Biochemist: This site on Mycoplasma ribosome-binding factor A mixes greasy and charged side chains across helices and strands. How does a minibinder cover the hydrophobic groups while accommodating the polar ones?

The target is: MKAKQEKLSKEIYIVMKRIWLTELDEKLYTFIGINHVKLAPNLSTIVIYVDLELLKDKHSSKEILDKLRKLTPFLKHRLIEKLSLPTYFKLVFEEDHFIKQARKVETLINQEFN

The starting binder is: SLEEILEPILKDLFARINPEDPEKEKVKKTFKEAAKIMVKFLHKNREKYDLDEAVEAFAQYLALQLNKQGIMPSPYLDIIFEVGRKHLKEVLQ

Here is the predicted structure of the unmutated complex.
Amino acid sequence: MKAKQEKLSKEIYIVMKRIWLTELDEKLYTFIGINHVKLAPNLSTIVIYVDLELLKDKHSSKEILDKLRKLTPFLKHRLIEKLSLPTYFKLVFEEDHFIKQARKVETLINQEFN
Amino acid sequence: SLEEILEPILKDLFARINPEDPEKEKVKKTFKEAAKIMVKFLHKNREKYDLDEAVEAFAQYLALQLNKQGIMPSPYLDIIFEVGRKHLKEVLQ
């Protein structure tokens, strides 16, 4: 049901941001945004689309995604505990390109309407 | 007129928001402000956009404005795309 899927996506967003703020030793994780949480059918996969805009001048996207992928077992475990989720899903991190492109659209609008 | 085109878009966006969404009013305000800008922009630049491109730009801009308000855009993307596909052809004429 659409409302249950929306609620779970928002809960995952909140919990993941809290973990990044409070449970990891590097400040860089606090600058990682979440723009999209995609839930596959039957909760087989949870894809978290991250926003790296605040880190782009100091870190490559590959570097940040590699760090998140190394943390995936820990992050998955914490997510399961905090939200009482089943254990079978895959947790995947991807870079969000949708909002990245959206910023280019905004630049065009700002140039047009000054 | 652009107001005649904008009104149905806002009505449709608002009708599709979950009425129990705790962020409903903030989402409505964001949609109203962002859709007004996008309808004007897309109409002025209608020679540059086909419908698919216009829908994508519309969704990107509304989603970005939600993001700036601290609202994760993904629960609203289907709403934005569906409304865009339904209404933006008239904006491009």

Structural biologist: All the structures and binding effects here are predicted by computation, not measured in a laboratory. Initially, binder helices 2 and 3 lie along the target helix spanning F98 to F113. The binder loop after helix 3 reaches the target strand around N35 and the helix bearing K10. Each trial starts from the best design so far, the parent.

Biochemist: With I37V+I79V, does the binder become less sticky toward the target?

Structural biologist: No, it is predicted to be about equally sticky, and the parent stays. In helix 2, valine rests against target F113 just as isoleucine does, despite being a carbon smaller. Position 79, in helix 4, has no lasting target contact with either residue.

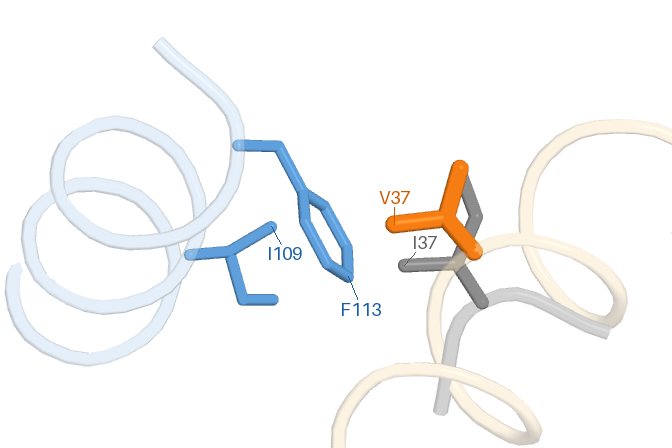
I37V near target I109 and F113, with the old side chain gray, the new one orange and target residues blue. Only one of the repeated predictions is pictured each time, with dashes for its possible hydrogen bonds; the discussion ignores those that don't recur across predictions.

Biochemist: How does M72I alter the way the binder recognises the target?

Structural biologist: Predicted recognition worsens, so methionine stays. From the binder loop, M72 lies against target S9, K10, Y13, H36 and V37. Isoleucine loses S9 and V37. In this parent, the shorter, branched side chain may be less able to span helix and strand.

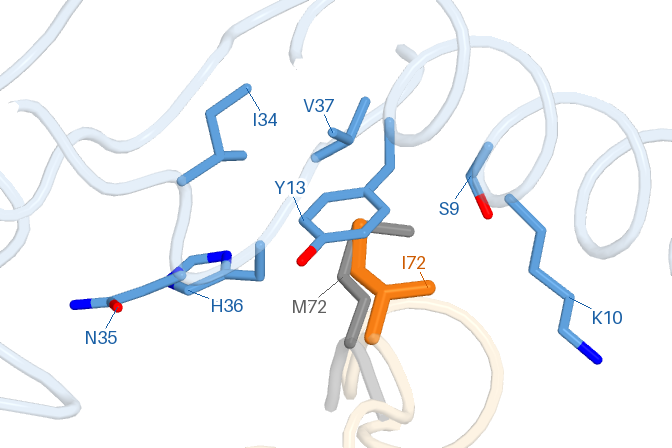
M72I with target S9, K10, Y13 and I34 through V37.

Biochemist: Explain what N67V does to binding.

Structural biologist: It enhances predicted binding, and the variant becomes the parent. This helix 3 position trades a hydrogen bond to target N35 for packing against target I99, while binder M72 gains contact with N35. The nonpolar contact plausibly offers more than a hydrogen bond that must compete with water.

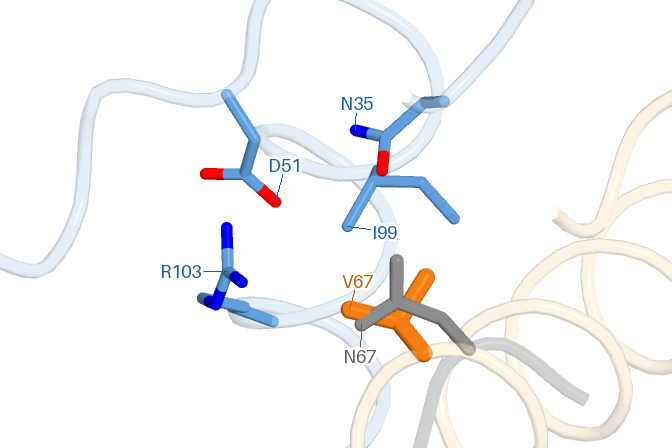
N67V with target N35, D51, I99 and R103.

Biochemist: On this parent, does M72I make the binder less sticky?

Structural biologist: Yes, far less sticky in the prediction, and it is not kept. Methionine here touches target K10, Y13 and I34 through V37, whereas isoleucine retains only Y13. Binder D21 also loses its salt bridge to target K10, and binder P75 leaves target E6, suggesting that the surrounding patch loosens.

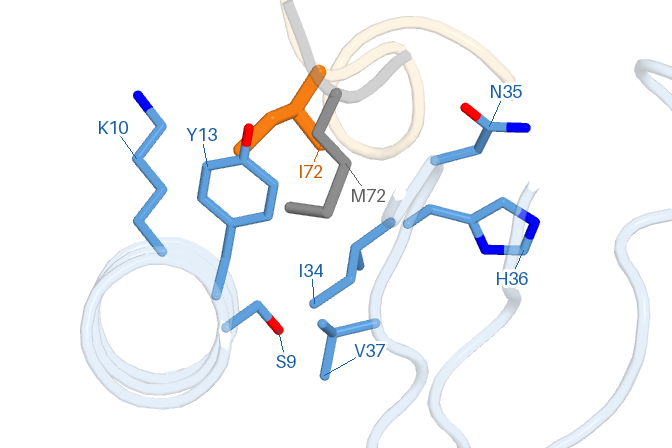
M72I beside target S9, K10, Y13 and I34 through V37.

Biochemist: How does A59G alter recognition?

Structural biologist: Computed recognition is essentially unchanged, so the parent stands. Either residue in helix 3 only grazes target F98, leaving little for the methyl group to contribute. Elsewhere, binder N45 gains a hydrogen bond to target E112, and binder F41 loses target L108.

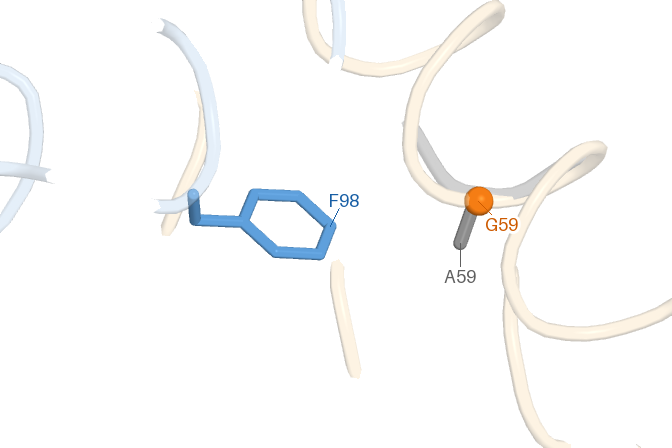
A59G beside target F98.

Biochemist: What does K40L+F41N do to binding?

Structural biologist: It severely impairs predicted binding, and the pair is dropped. In the parent's helix 2, K40 lies against target F113, and F41 covers target L108, I109, E112 and F113. The variant cannot be placed reliably, so its contacts are unknown. Replacing an aromatic ring with a small amide could leave that greasy patch poorly covered, but the trial does not separate the mutations.

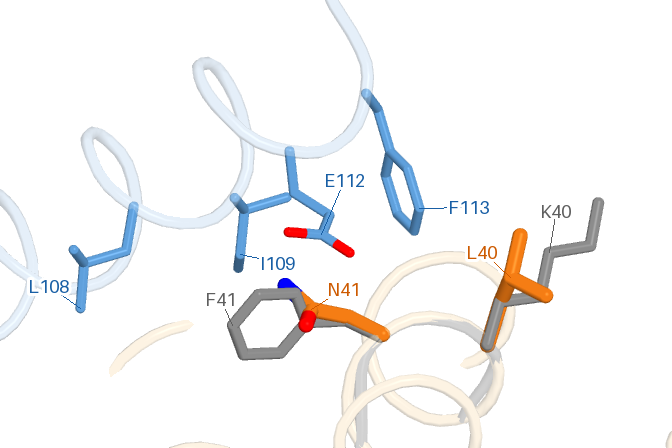
K40L+F41N laid onto the earlier design's pose, with target L108, I109, E112 and F113.

Biochemist: Is the binder less sticky with E56L+S74L?

Structural biologist: Yes, it is predicted to be less sticky, and neither is kept. Position 56, in helix 3, only brushes target F98 either way. S74, in helix 4, hydrogen-bonds to the backbone of target N35 and touches H36. Leucine meets target H36 and K38 but loses that bonding.

Nearby, binder M72 and P73 lose target N35, although V67 gains it and P73 gains H36. Binder I37 also loses target F113. Leucine's bulk may disturb the fit along the strand, though E56L could contribute to the outcome.

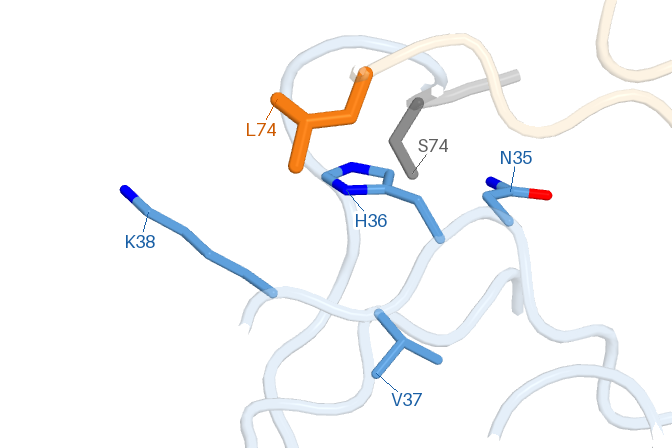
S74L with target N35, H36, V37 and K38.

Biochemist: How does K44F affect recognition?

Structural biologist: Modelled recognition stays about the same, as lysine gives way to a ring, and the parent is retained. K44, in helix 2, packs against target E112 and forms a salt bridge with it, while phenylalanine hardly reaches it. Binder N45 gains a hydrogen bond to E112, which may compensate.

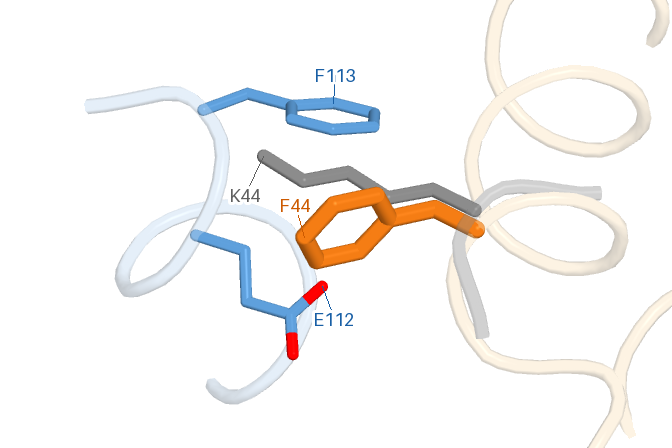
K44F with target E112 and F113.

Biochemist: Explain what P73Y does to binding.

Structural biologist: It enhances predicted binding and is carried forward. In the binder loop, proline touches target N35 and I99. Tyrosine keeps those, extends to target H36, D96 and F98, and hydrogen-bonds to D96. Its backbone also hydrogen-bonds to that of N35.

Tyrosine offers a broad ring, a hydroxyl and the backbone NH that proline lacks, which probably suits this mixed surface. Neighbours gain too: binder L64 meets target I99, binder V67 meets target N35, and binder S74 hydrogen-bonds to target H36.

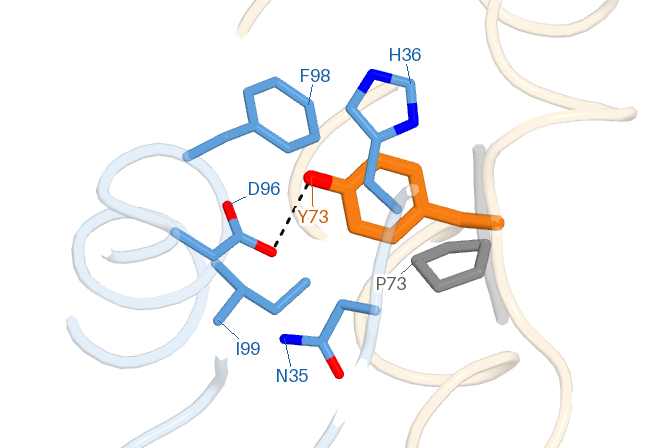
P73Y with target N35, H36, D96, F98 and I99.

Biochemist: Does Y61R make the binder less sticky?

Structural biologist: No, expected stickiness is about equal, and tyrosine stays. Y61, in helix 3, lies against target E106 and I109. Arginine keeps I109 and forms a salt bridge with E106, while binder A57 loses target V105. The charge pairing may merely offset lost packing.

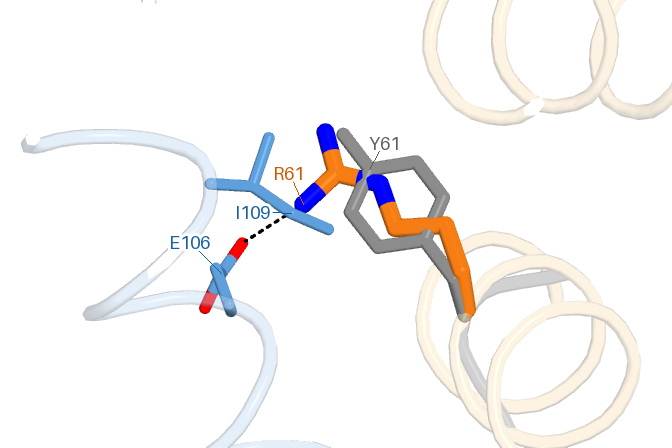
Y61R with target E106 and I109.

Biochemist: How does F41R change recognition?

Structural biologist: Predicted recognition is roughly unchanged, so phenylalanine remains. Arginine gives up target L108 and F113, keeps I109 and forms a salt bridge with E112. Binder K40, K44 and A57 lose packing against target F113, E112 and V105, respectively, and binder D21 approaches the similarly charged target E6. Arginine's long chain and positive tip may make up for these costs.

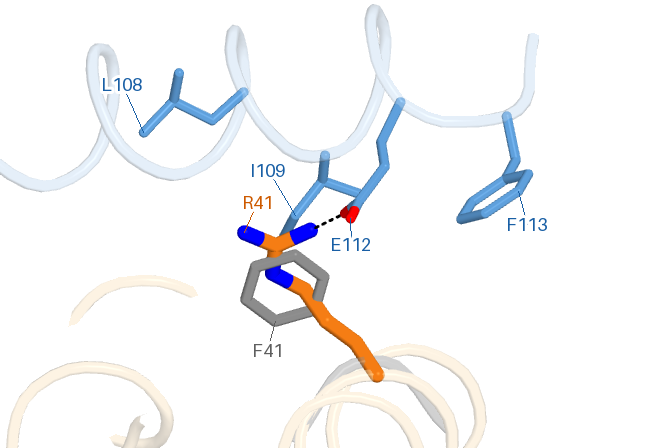
F41R with target L108, I109, E112 and F113.

Biochemist: What does L64Y do to binding?

Structural biologist: It leaves computed binding about level and is not adopted. From helix 3, both residues contact target I99, A102, R103 and E106, so the ring seems to fit without reaching anything new. Binder I37 picks up target I109, with no evident benefit.

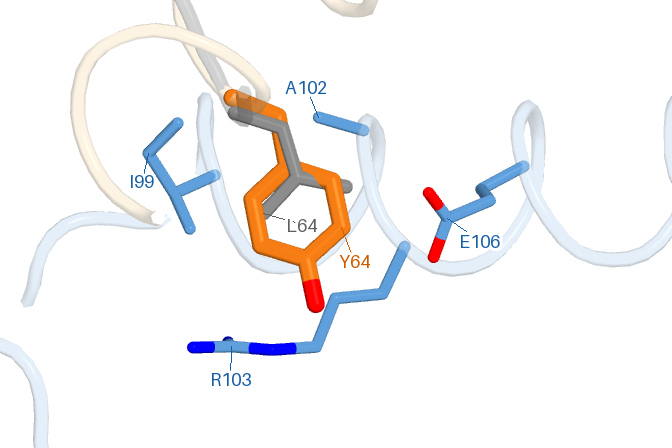
L64Y with target I99, A102, R103 and E106.

Biochemist: With K40V+M72I, does the binder become less sticky?

Structural biologist: No, it is predicted to be stickier, and this becomes the parent. V40 preserves lysine's contact with target F113. I72 holds target S9, K10, Y13 and N35 but gives up H36 and V37. Target K10 gains a salt bridge from binder E23 and a hydrogen bond from binder Y76, while binder D78 loses its salt bridge to target K2.

M72I alone is unfavourable in earlier parents. Perhaps binder Y73 now secures the strand, making methionine's reach dispensable, or perhaps K40V supplies the gain. Neither mutation can be credited separately.

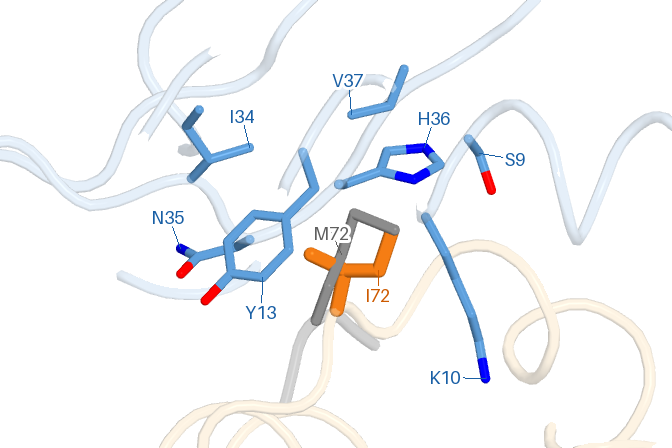
M72I among target S9, K10, Y13 and I34 through V37.

Biochemist: How does Y73P alter recognition?

Structural biologist: Predicted recognition worsens greatly, so tyrosine stays. Proline scarcely meets target N35 and loses the hydrogen bonding to N35 and D96, along with the packing against H36, D96, F98 and I99. Binder D21 and E23 lose their salt bridges to target K10, and binder V67 loses N35. This suggests that Y73 steadies the interface beyond its own contacts.

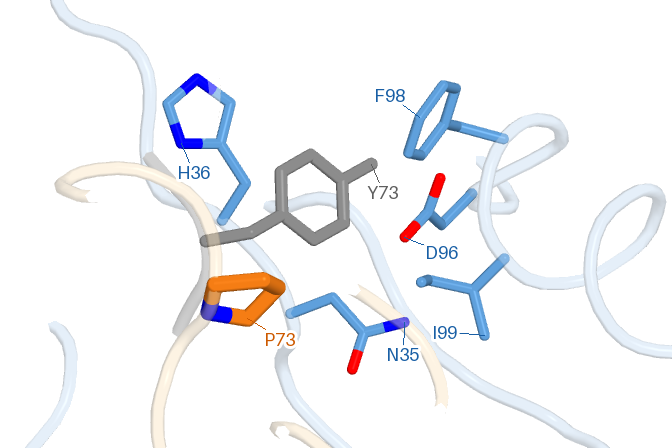
Y73P with target N35, H36, D96, F98 and I99.

Biochemist: Explain what K44E does to binding.

Structural biologist: It leaves predicted binding much the same, and the parent stands. Here K44 only skims target E112 and F113. Glutamate puts a negative charge near E112, but water may screen the repulsion at this loosely engaged position.

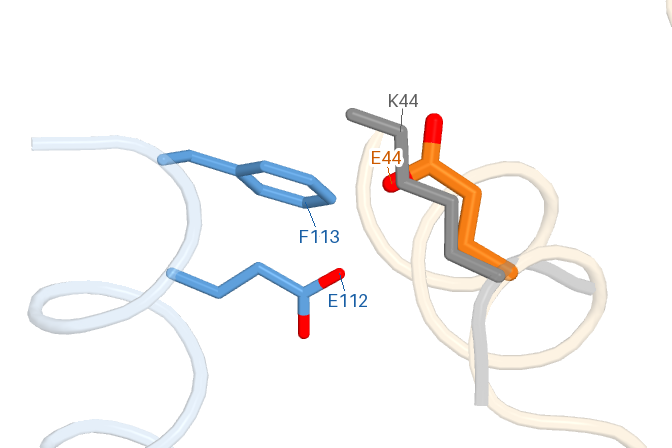
K44E with target E112 and F113.

Biochemist: Is the N45L+I72L variant less sticky?

Structural biologist: No, it is modelled as about equally sticky, and is not carried forward. In helix 2, L45 loses asparagine's hydrogen bond to target E112 and hardly touches it. L72 keeps isoleucine's contacts and adds target I34, H36 and V37. The effects may cancel, or both may be small.

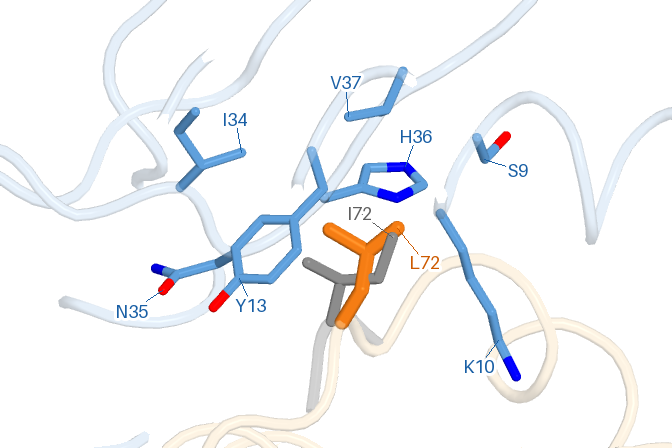
I72L with target S9, K10, Y13 and I34 through V37.

Biochemist: How does Y73N affect recognition?

Structural biologist: Computed recognition worsens, and tyrosine is retained. Asparagine keeps the backbone hydrogen bond to target N35 and bonds to H36, but loses the ring's packing and the bond to D96. Binder L77 gains target H36, while binder A63 loses target F98. Backbone pairing therefore seems to explain only part of tyrosine's value.

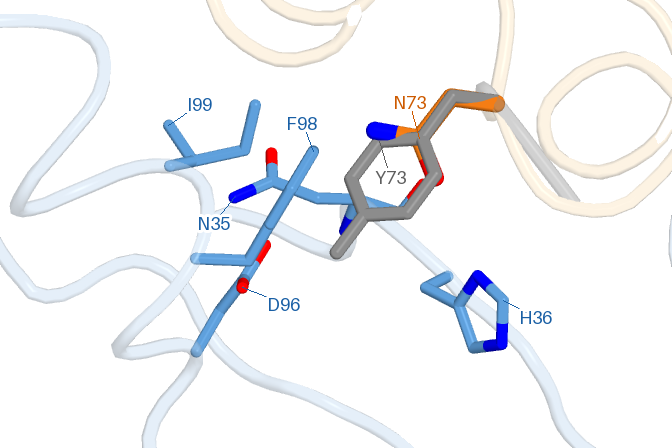
Y73N with target N35, H36, D96, F98 and I99.

Biochemist: Which design is best overall?

Structural biologist: The one carrying K40V+N67V+M72I+P73Y. It is predicted to bind far better than the start, with a confidently modelled interface.

Its sequence is: SLEEILEPILKDLFARINPEDPEKEKVKKTFKEAAKIMVVFLHKNREKYDLDEAVEAFAQYLALQLVKQGIIYSPYLDIIFEVGRKHLKEVLQ

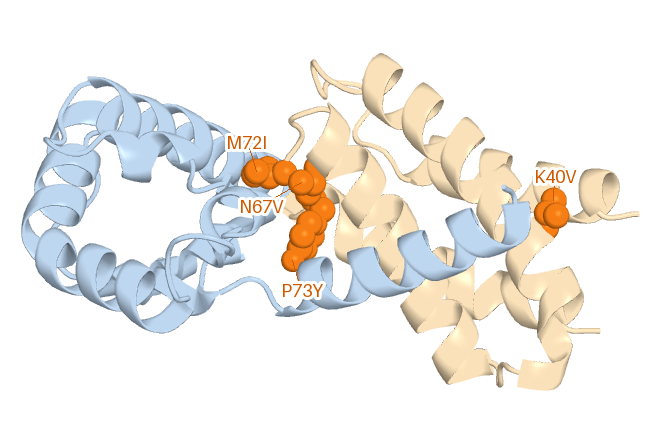
The final complex, with the target pale blue, the binder pale orange and side chains that differ from the start as orange spheres.

Biochemist: What does this target want from a binder?

Structural biologist: The predictions favor tyrosine at binder position 73, pairing with the backbone of target N35, bonding to D96 and covering F98 and I99. They also favor a small hydrophobe at binder 67, against target I99. Binder 72 suits a nonpolar side chain beside target K10 and Y13, with the preferred shape depending on the rest of the design. Acidic binder residues at 21 and 23 complement target K10.

Along the target helix from F98 to F113, binder 41, 61 and 64 supply sizeable packing side chains. Arginine is tolerated at 41 and 61, where it meets a target glutamate, and the charge at binder 44 matters little.

The predictions argue against proline or asparagine at binder 73. With less certainty, because those mutations come in pairs, they also discourage a small polar residue at 41 and a bulky replacement for S74.